# Changes to a minibinder against a polyketide cyclase

The target was a polyketide cyclase from Streptomyces purpureus.

Target sequence: MWEYERTEDVEVSRAVVWPWYSQVGLWARWDDEVHEVELDGPFAEGVAGRLTLKGQEPVPFRLTDVEEGVCFTTRTPVPGAELRFAHRLTDLPGGGTRITHQAAIEGLGAAGLVPVLAPSIEAGLPMALRSLARTVAHEGTAGSPDVKD

Starting binder sequence: MSERARRLRSLVESVYEYLKAQGKVEEADELLNYFEKFDEYLDDPEYFDENVEEIIRIIAKFLRPAIRF

In silico complex, binder last:
């Protein structure tokens, strides 16, 4: 099984970070490649959605391993395998958060897909993660969407 | 038949079926048309080595929408 993981530390709490995941309409604000995200229900285990990148057609995903304020995973079918993006928030001493993003390809076809998919994932995942970290650090101090009445 | 060529052909078939299952029939056919240019000679190790990176890049373009989030 191929895996690729990166982390970023931010000085805001998990409660400040989490809405930037659970409100899927906000994904486009921190990931420049995202055009639109649709979800067929609440941000919860088993719920299906579609991710549309700029200039591209919608791609289906399903949410798994959803734990409020802690983690979630998207699962997307790929040829003979499944592409997974796991997201985890952990507390740091002093009130900050460690944000962890991990990509994995699993299934009988995974080995053949690694040379095809890994270069783009390894280029894109760190950039999107850094952008999320910068966004939550800035917006968290300037009035997070979720803390505003 | 070369084992590397067999694996690459199998990958292309898998991507073709994936695209068809998504209703992307024109894209699936386009992939096969590109691949046919290489397929006849892939069992030659020198030809394989000269062309495999280009073939992988072509396949990656057809899978690009799947590689985020």
């Amino acid at each position: 099984m191929w895996e690729y993981e990166r982390t970023e530390d931010v000085e805001v709490s998990r409660a400040v970070v989490w809405p930037w995941y659970s409100q899927v309409g906000l994904w486009a604000r921190w990931d420049d490649e995202v055009h639109e995200v649709e979800l067929d229900g609440p941000f919860a285990e088993g719920v299906a959605g579609r991710l549309t990148l700029k200039g591209q057609e919608p791609v289906p995903f399903r949410l798994t391993d959803v734990e409020e304020g802690v983690c979630f995973t998207t699962r997307t079918p790929v040829p003979g395998a499944e592409l997974r993006f796991a997201h985890r928030l952990t507390d740091l001493p002093g009130g900050g958060t460690r944000i962890t993003h991990q990509a994995a390809i699993e299934g009988l076809g995974a080995a053949g897909l690694v040379p095809v998919l890994a270069p783009s994932i390894e280029a894109g995942l760190p950039m999107a993660l850094r952008s999320l970290a910068r966004t939550v650090a800035h917006e968290g101090t300037a009035g997070s969407p979720d803390v505003k009445d | 038949m070369s084992e590397r060529a067999r694996r690459l052909r199998s990958l292309v078939e898998s991507v073709y079926e994936y695209l068809k299952a998504q209703g992307k029939v024109e894209e699936a056919d386009e992939l096969l048309n590109y691949f046919e240019k290489f397929d006849e000679y892939l069992d030659d190790p020198e030809y394989f080595d000269e062309n495999v990176e280009e073939i992988i890049r072509i396949i990656a373009k057809f899978l690009r929408p799947a590689i985020r989030f």

Every structure here was computed rather than measured, as was each verdict on whether a change strengthened, weakened or preserved binding.

1. Predicted binding with Y18N/F69L worsened greatly relative to the starting design, our first baseline. The binder's Tyr18, in helix 1, had lain against target residues Pro77, Val78 and Pro79 and hydrogen-bonded to the Pro77 backbone. Its C-terminal Phe69 had nestled among the target's Trp27, Trp30, Asp31, Val34 and Leu51. Without these rings no reliable complex emerged, though neither change could be blamed individually.

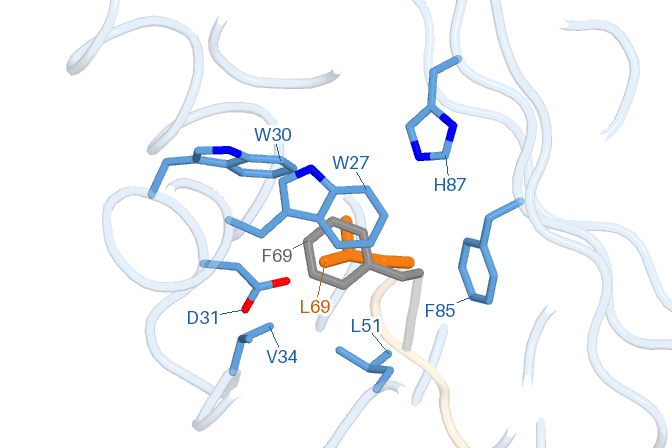
F69L near target Trp27, Trp30 and Leu51, with the old side chain gray, the new one orange and target residues blue. The close-ups each come from a single predicted structure, whose polar contacts are dashed; the text counts only contacts that most of the models share.

2. Given V15F/F69W, the binder was expected to bind far worse. Its Val15, in helix 1, had touched target Pro79. Both changes added bulk and may have crowded their sites, but the mutant's placement was too uncertain to tell.

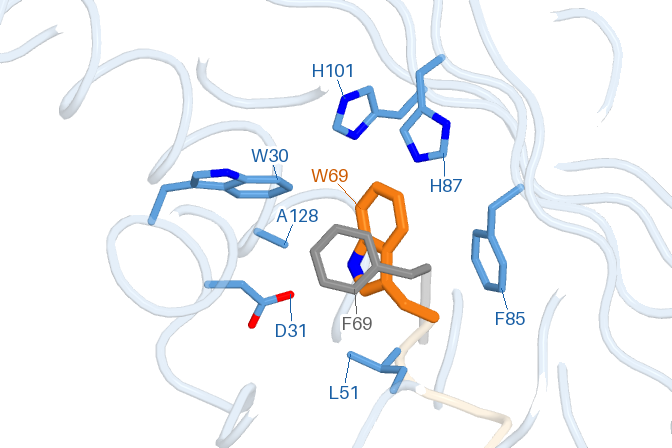
F69W with target Trp30, Asp31, Leu51 and Phe85.

3. In the L11F mutant, the modelled association was much weaker than in the baseline. The binder's Leu11, also in helix 1, had rested on target Gly112 and Leu113. This change alone left no dependable binding arrangement, suggesting that a rigid ring fitted poorly against that target helix.

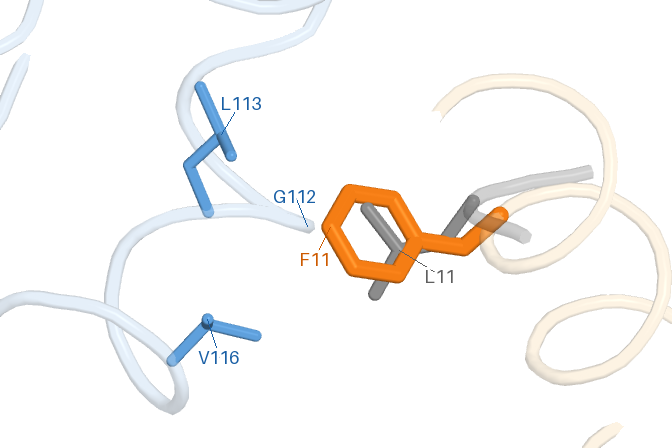
L11F with target Gly112, Leu113 and Val116.

4. K24V/R64L/F69Y was predicted to reduce affinity. The binder's Tyr69 hydrogen-bonded to target Asp31 but lacked phenylalanine's contact with Leu51, so a hydroxyl may have suited the pocket poorly. Binder Val24 lost lysine's faint touch on target Glu57, while binder Leu64, like the arginine before it, only grazed the target. The separate effects were unresolved.

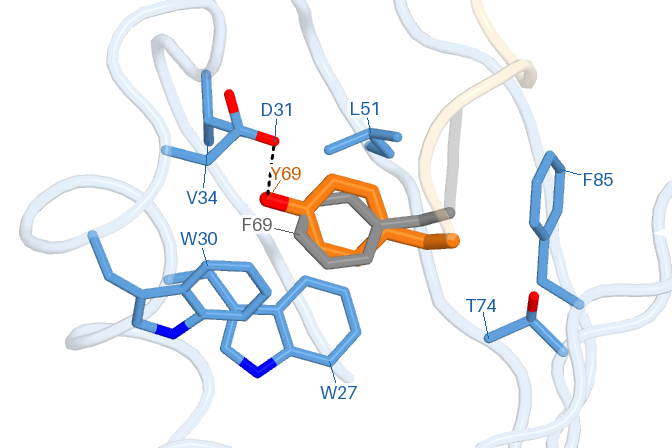
F69Y with target Trp27, Trp30, Asp31 and Leu51.

5. Computed binding with P65Q held about level. The binder's Pro65, in helix 3, had leaned on target Gln56, whereas glutamine merely brushed Gln56 and Val59. The proline contact therefore seemed dispensable, but the baseline was kept.

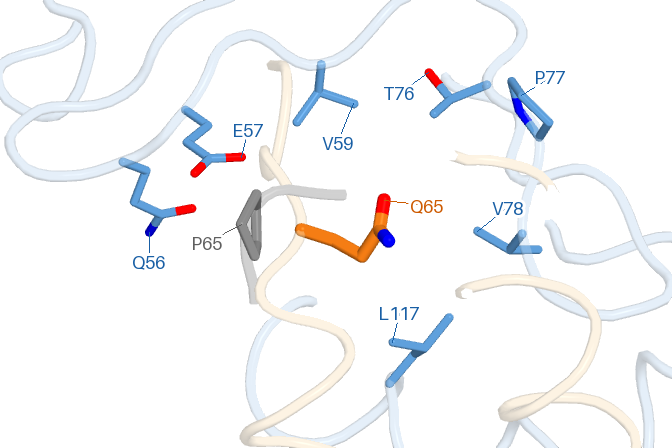
P65Q with target Gln56 and Val59.

6. With Y18W/E27R, the binder was expected to bind better, and this mutant became the baseline. Its Trp18 preserved the hydrogen bond to the backbone of target Pro77 and covered Val78 and Pro79. In binder helix 2, Glu27 had sat near target Glu57; arginine made no lasting contact but removed that pairing of negative charges. Elsewhere, binder Arg68 and Phe69 formed hydrogen bonds with the backbone at target Gly124 and with His87, respectively. Reduced repulsion, the larger ring or both could have explained the gain.

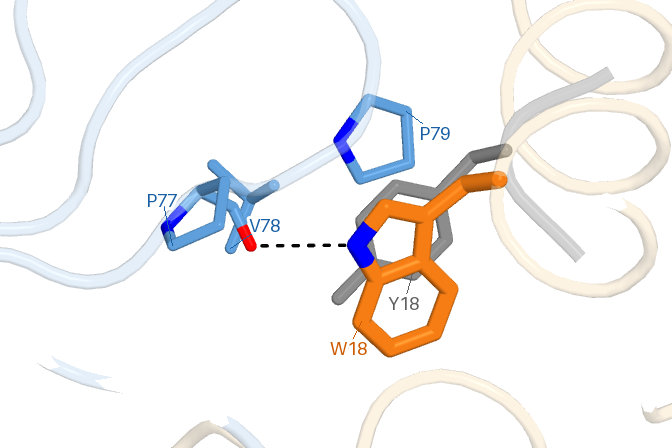
Y18W with target Pro77, Val78 and Pro79.

7. In the R68Y mutant, the predicted interaction was far weaker than in the baseline. Arg68, in the binder's tail, had formed a salt bridge with target Asp31, hydrogen-bonded to the Gly124 backbone and lain against Glu33 and Leu53. Tyrosine gave these up and turned toward target Trp27, Leu51 and Thr74. A long, positive side chain apparently suited this acidic patch much better than a ring.

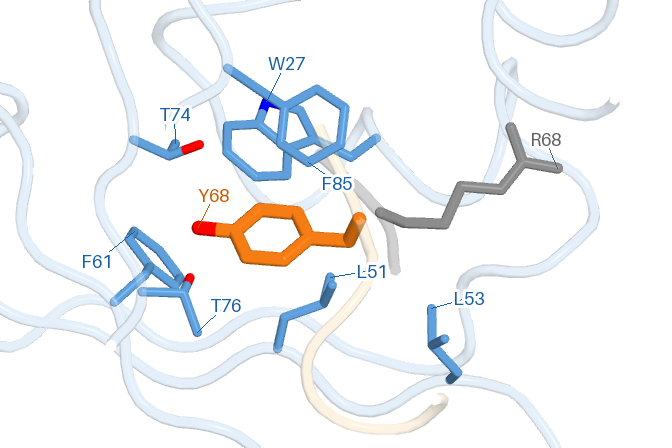
R68Y with target Trp27, Leu51, Leu53 and Thr74.

8. N33R/I56E/F69A was classed as affinity-reducing in the predictions. The binder's Ala69 kept the backbone hydrogen bond to target His87 and touched Thr74, but no longer reached the tryptophans. Binder Glu56, in helix 3, still met target Pro115 and Val116, now placing a charge against nonpolar surface. Either could have been costly. Binder position 33 made no sustained contact before or after.

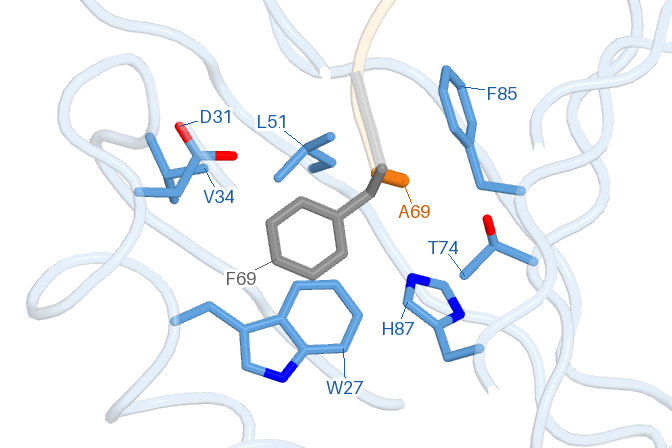
F69A with target Trp27, Thr74 and His87.

9. Modelled binding with W18F/R68E worsened. The binder's Phe18 still covered target residues 77 to 79, but had no side-chain donor for the Pro77 backbone. Binder Glu68 touched target Leu125 and Ala128 and brought a negative charge near Asp31, in place of the salt bridge. Both lost polar interactions plausibly contributed.

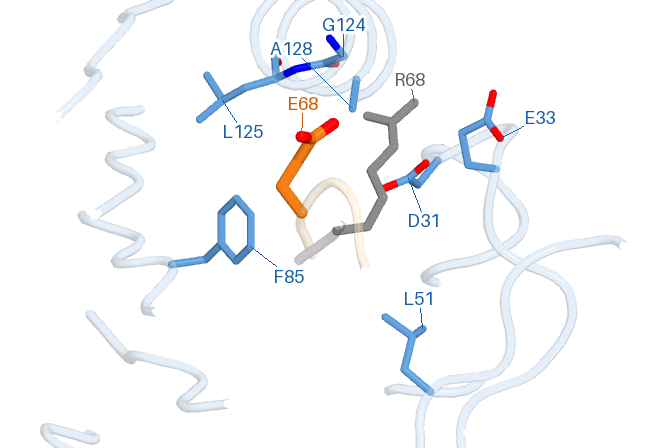
R68E with target Asp31, Leu125 and Ala128.

10. Carrying R64N/P65K, the binder was predicted to bind less well. In this baseline its Arg64, in helix 3, formed a salt bridge with target Glu33 and touched Gln56; asparagine met Val59 instead. Binder Lys65 only skimmed target Gln56 and Ser120, and binder Trp18 lost its hydrogen bond. Since position 65 had tolerated glutamine, losing the arginine was a plausible, unproven cause.

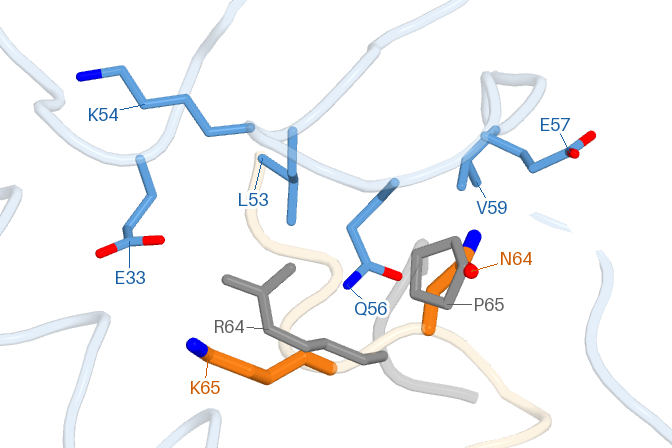
R64N/P65K with target Glu33, Gln56 and Val59.

11. In the L63M mutant, computed binding was about as strong as in the baseline, which was retained. The binder's Leu63, in helix 3, had sat between target Pro79 and Leu117. Methionine kept both and reached Val78 and Leu113, but binder Val15 lost target Pro79 and binder Phe69 lost its bond to target His87. A flexible hydrophobic chain seemed acceptable here without offering a net gain.

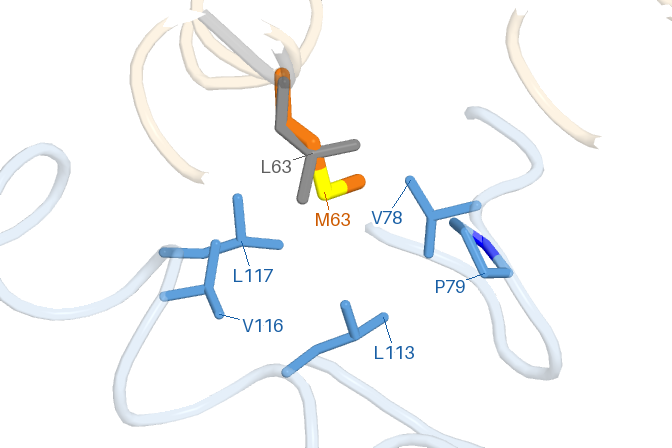
L63M with target Val78, Pro79, Leu113 and Leu117.

12. W18F/K24R/L63F was predicted to lower affinity sharply. The binder's Phe18 again lacked the hydrogen bond, while its Arg24 formed a salt bridge with target Glu57. Binder Phe63 added contacts with target Leu113 and Val116, but neighboring Ile59 and Arg64 lost their hold on target Val116 and Glu33, respectively. The ring may have displaced helix 3, although its effect was not isolated.

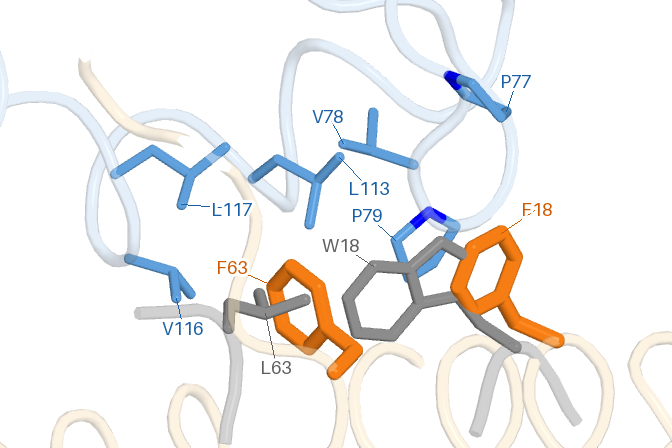
L63F and W18F with target Pro77, Pro79, Leu113 and Leu117.

13. Predicted binding with N51I/I59M/A66V improved, and all three helix 3 changes entered the baseline. The binder's Ala66 had scarcely reached a largely nonpolar hollow, where valine now fitted against target Val59, Thr76, Val78 and Leu83. Binder Met59 touched target Val116 as isoleucine had, and binder position 51 remained without a stable contact. Filling the hollow was the most apparent explanation, but valine was not tested alone.

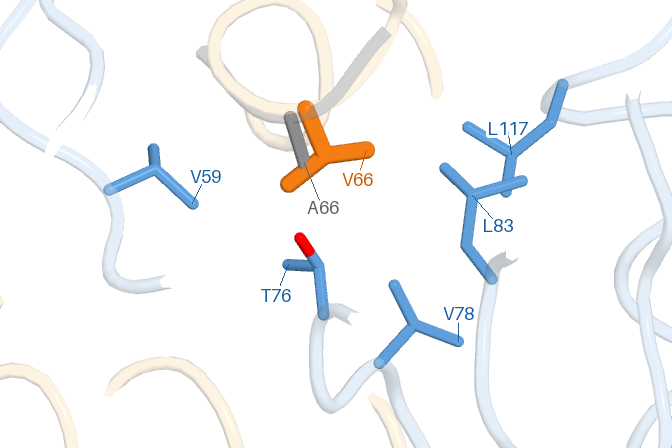
A66V with target Val59, Thr76, Val78 and Leu83.

14. Given P65I/F69M, the binder was expected to bind much worse. Its residue 65 moved from target Gln56 to Val59. Its Met69 still met target Trp27, Trp30 and Leu51, but lost Asp31 and Val34, and its backbone hydrogen bond switched from His87 to Thr74. A flexible chain may have filled this pocket less well than a flat ring, though P65I could also have contributed.

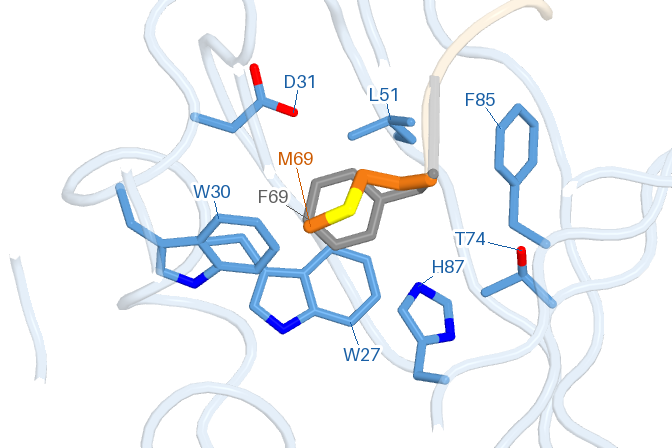
F69M with target Trp27, Trp30, Leu51 and Thr74.

15. In the M59I/R68T mutant, the modelled interaction was far weaker than in the baseline. The binder's Thr68 hydrogen-bonded to target Asp31 and touched Leu53, but the salt bridge was gone, as was the one from binder Arg64 to target Glu33. Binder Ile59 kept contact with target Val116 and restored a residue of earlier baselines, so the short, neutral threonine was the likelier cause.

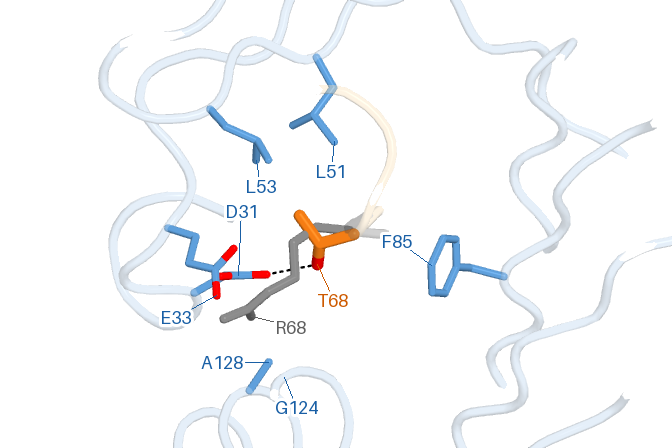
R68T with target Asp31, Glu33 and Leu53.

16. F69I was computed to be affinity-reducing. The binder's Ile69 retained target Trp27, Leu51 and the backbone hydrogen bond to His87, but lost Trp30, Asp31 and Val34. As a lone change, it suggested that hydrophobicity was insufficient and that the pocket favored phenylalanine's size and shape.

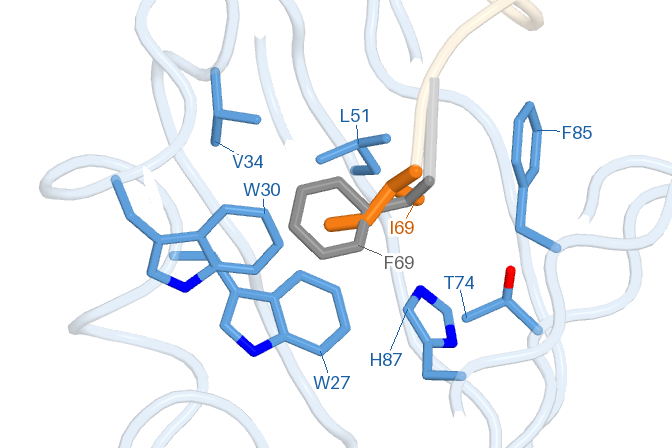
F69I with target Trp27, Trp30, Val34 and Leu51.

17. Predicted binding with L63G/V66I worsened greatly, and no trustworthy complex was obtained. Glycine removed the binder side chain that had met target Pro79 and Leu117, and may have destabilized helix 3. Isoleucine may have overfilled the hollow that binder Val66 had occupied. These possibilities could not be separated.

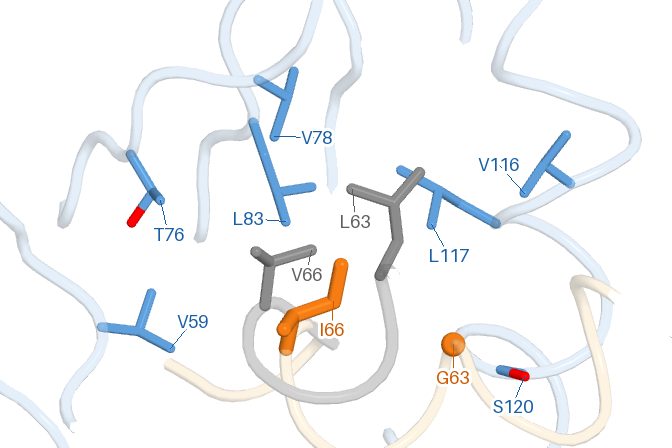
V66I and L63G with target Val59, Val78, Leu83 and Leu117.

18. With K24M, the binder was expected to bind better, and the change was kept. Lys24, in the loop after binder helix 1, had both lain against target Glu57 and formed a salt bridge with it. Methionine kept only the packing, while binder Arg27 gained a hydrogen bond to target Gln56. The salt bridge thus seemed expendable, perhaps because pairing the charges scarcely repaid their loss of surrounding water.

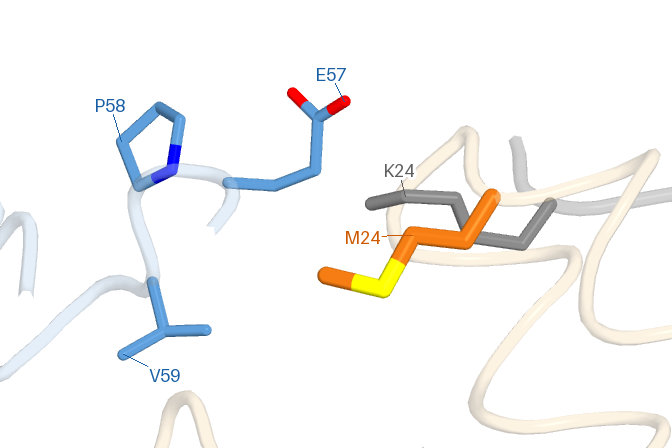
K24M with target Glu57, Pro58 and Val59.

This last mutant, Y18W/K24M/E27R/N51I/I59M/A66V relative to the start, was the best overall. It was predicted to bind far better than the starting design, with a confidently modelled interface.

Final binder sequence: MSERARRLRSLVESVYEWLKAQGMVERADELLNYFEKFDEYLDDPEYFDEIVEEIIRIMAKFLRPVIRF

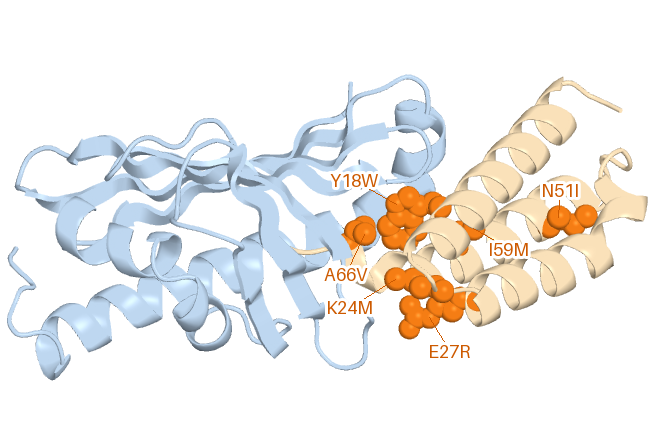
The final complex, with the target pale blue, the binder pale orange and side chains that differ from the start as orange spheres.

For this target, the predictions favored a binder anchored by its tail: Phe69 in the pocket lined by target Trp27 and Trp30, and Arg68 paired with target Asp31. Every mutant replacing either fared worse, and single changes supported both. Along binder helix 3, they favored nonpolar residues at 56 and 59 against target Val116, leucine or methionine at 63, valine in the hollow at 66, and Arg64 beside target Glu33, although much of that evidence came from combined changes. Binder position 65 tolerated glutamine.

Elsewhere on the binder, the predictions favored Leu11, a ring at 18 able to donate a hydrogen bond to the target's Pro77 backbone, methionine over lysine at 24, and Arg27 near target Gln56. They argued against phenylalanine at 11 and, less conclusively, against added rings at 15 or 63, glycine at 63, and acidic side chains facing the target's Asp31, Glu57 or Val116.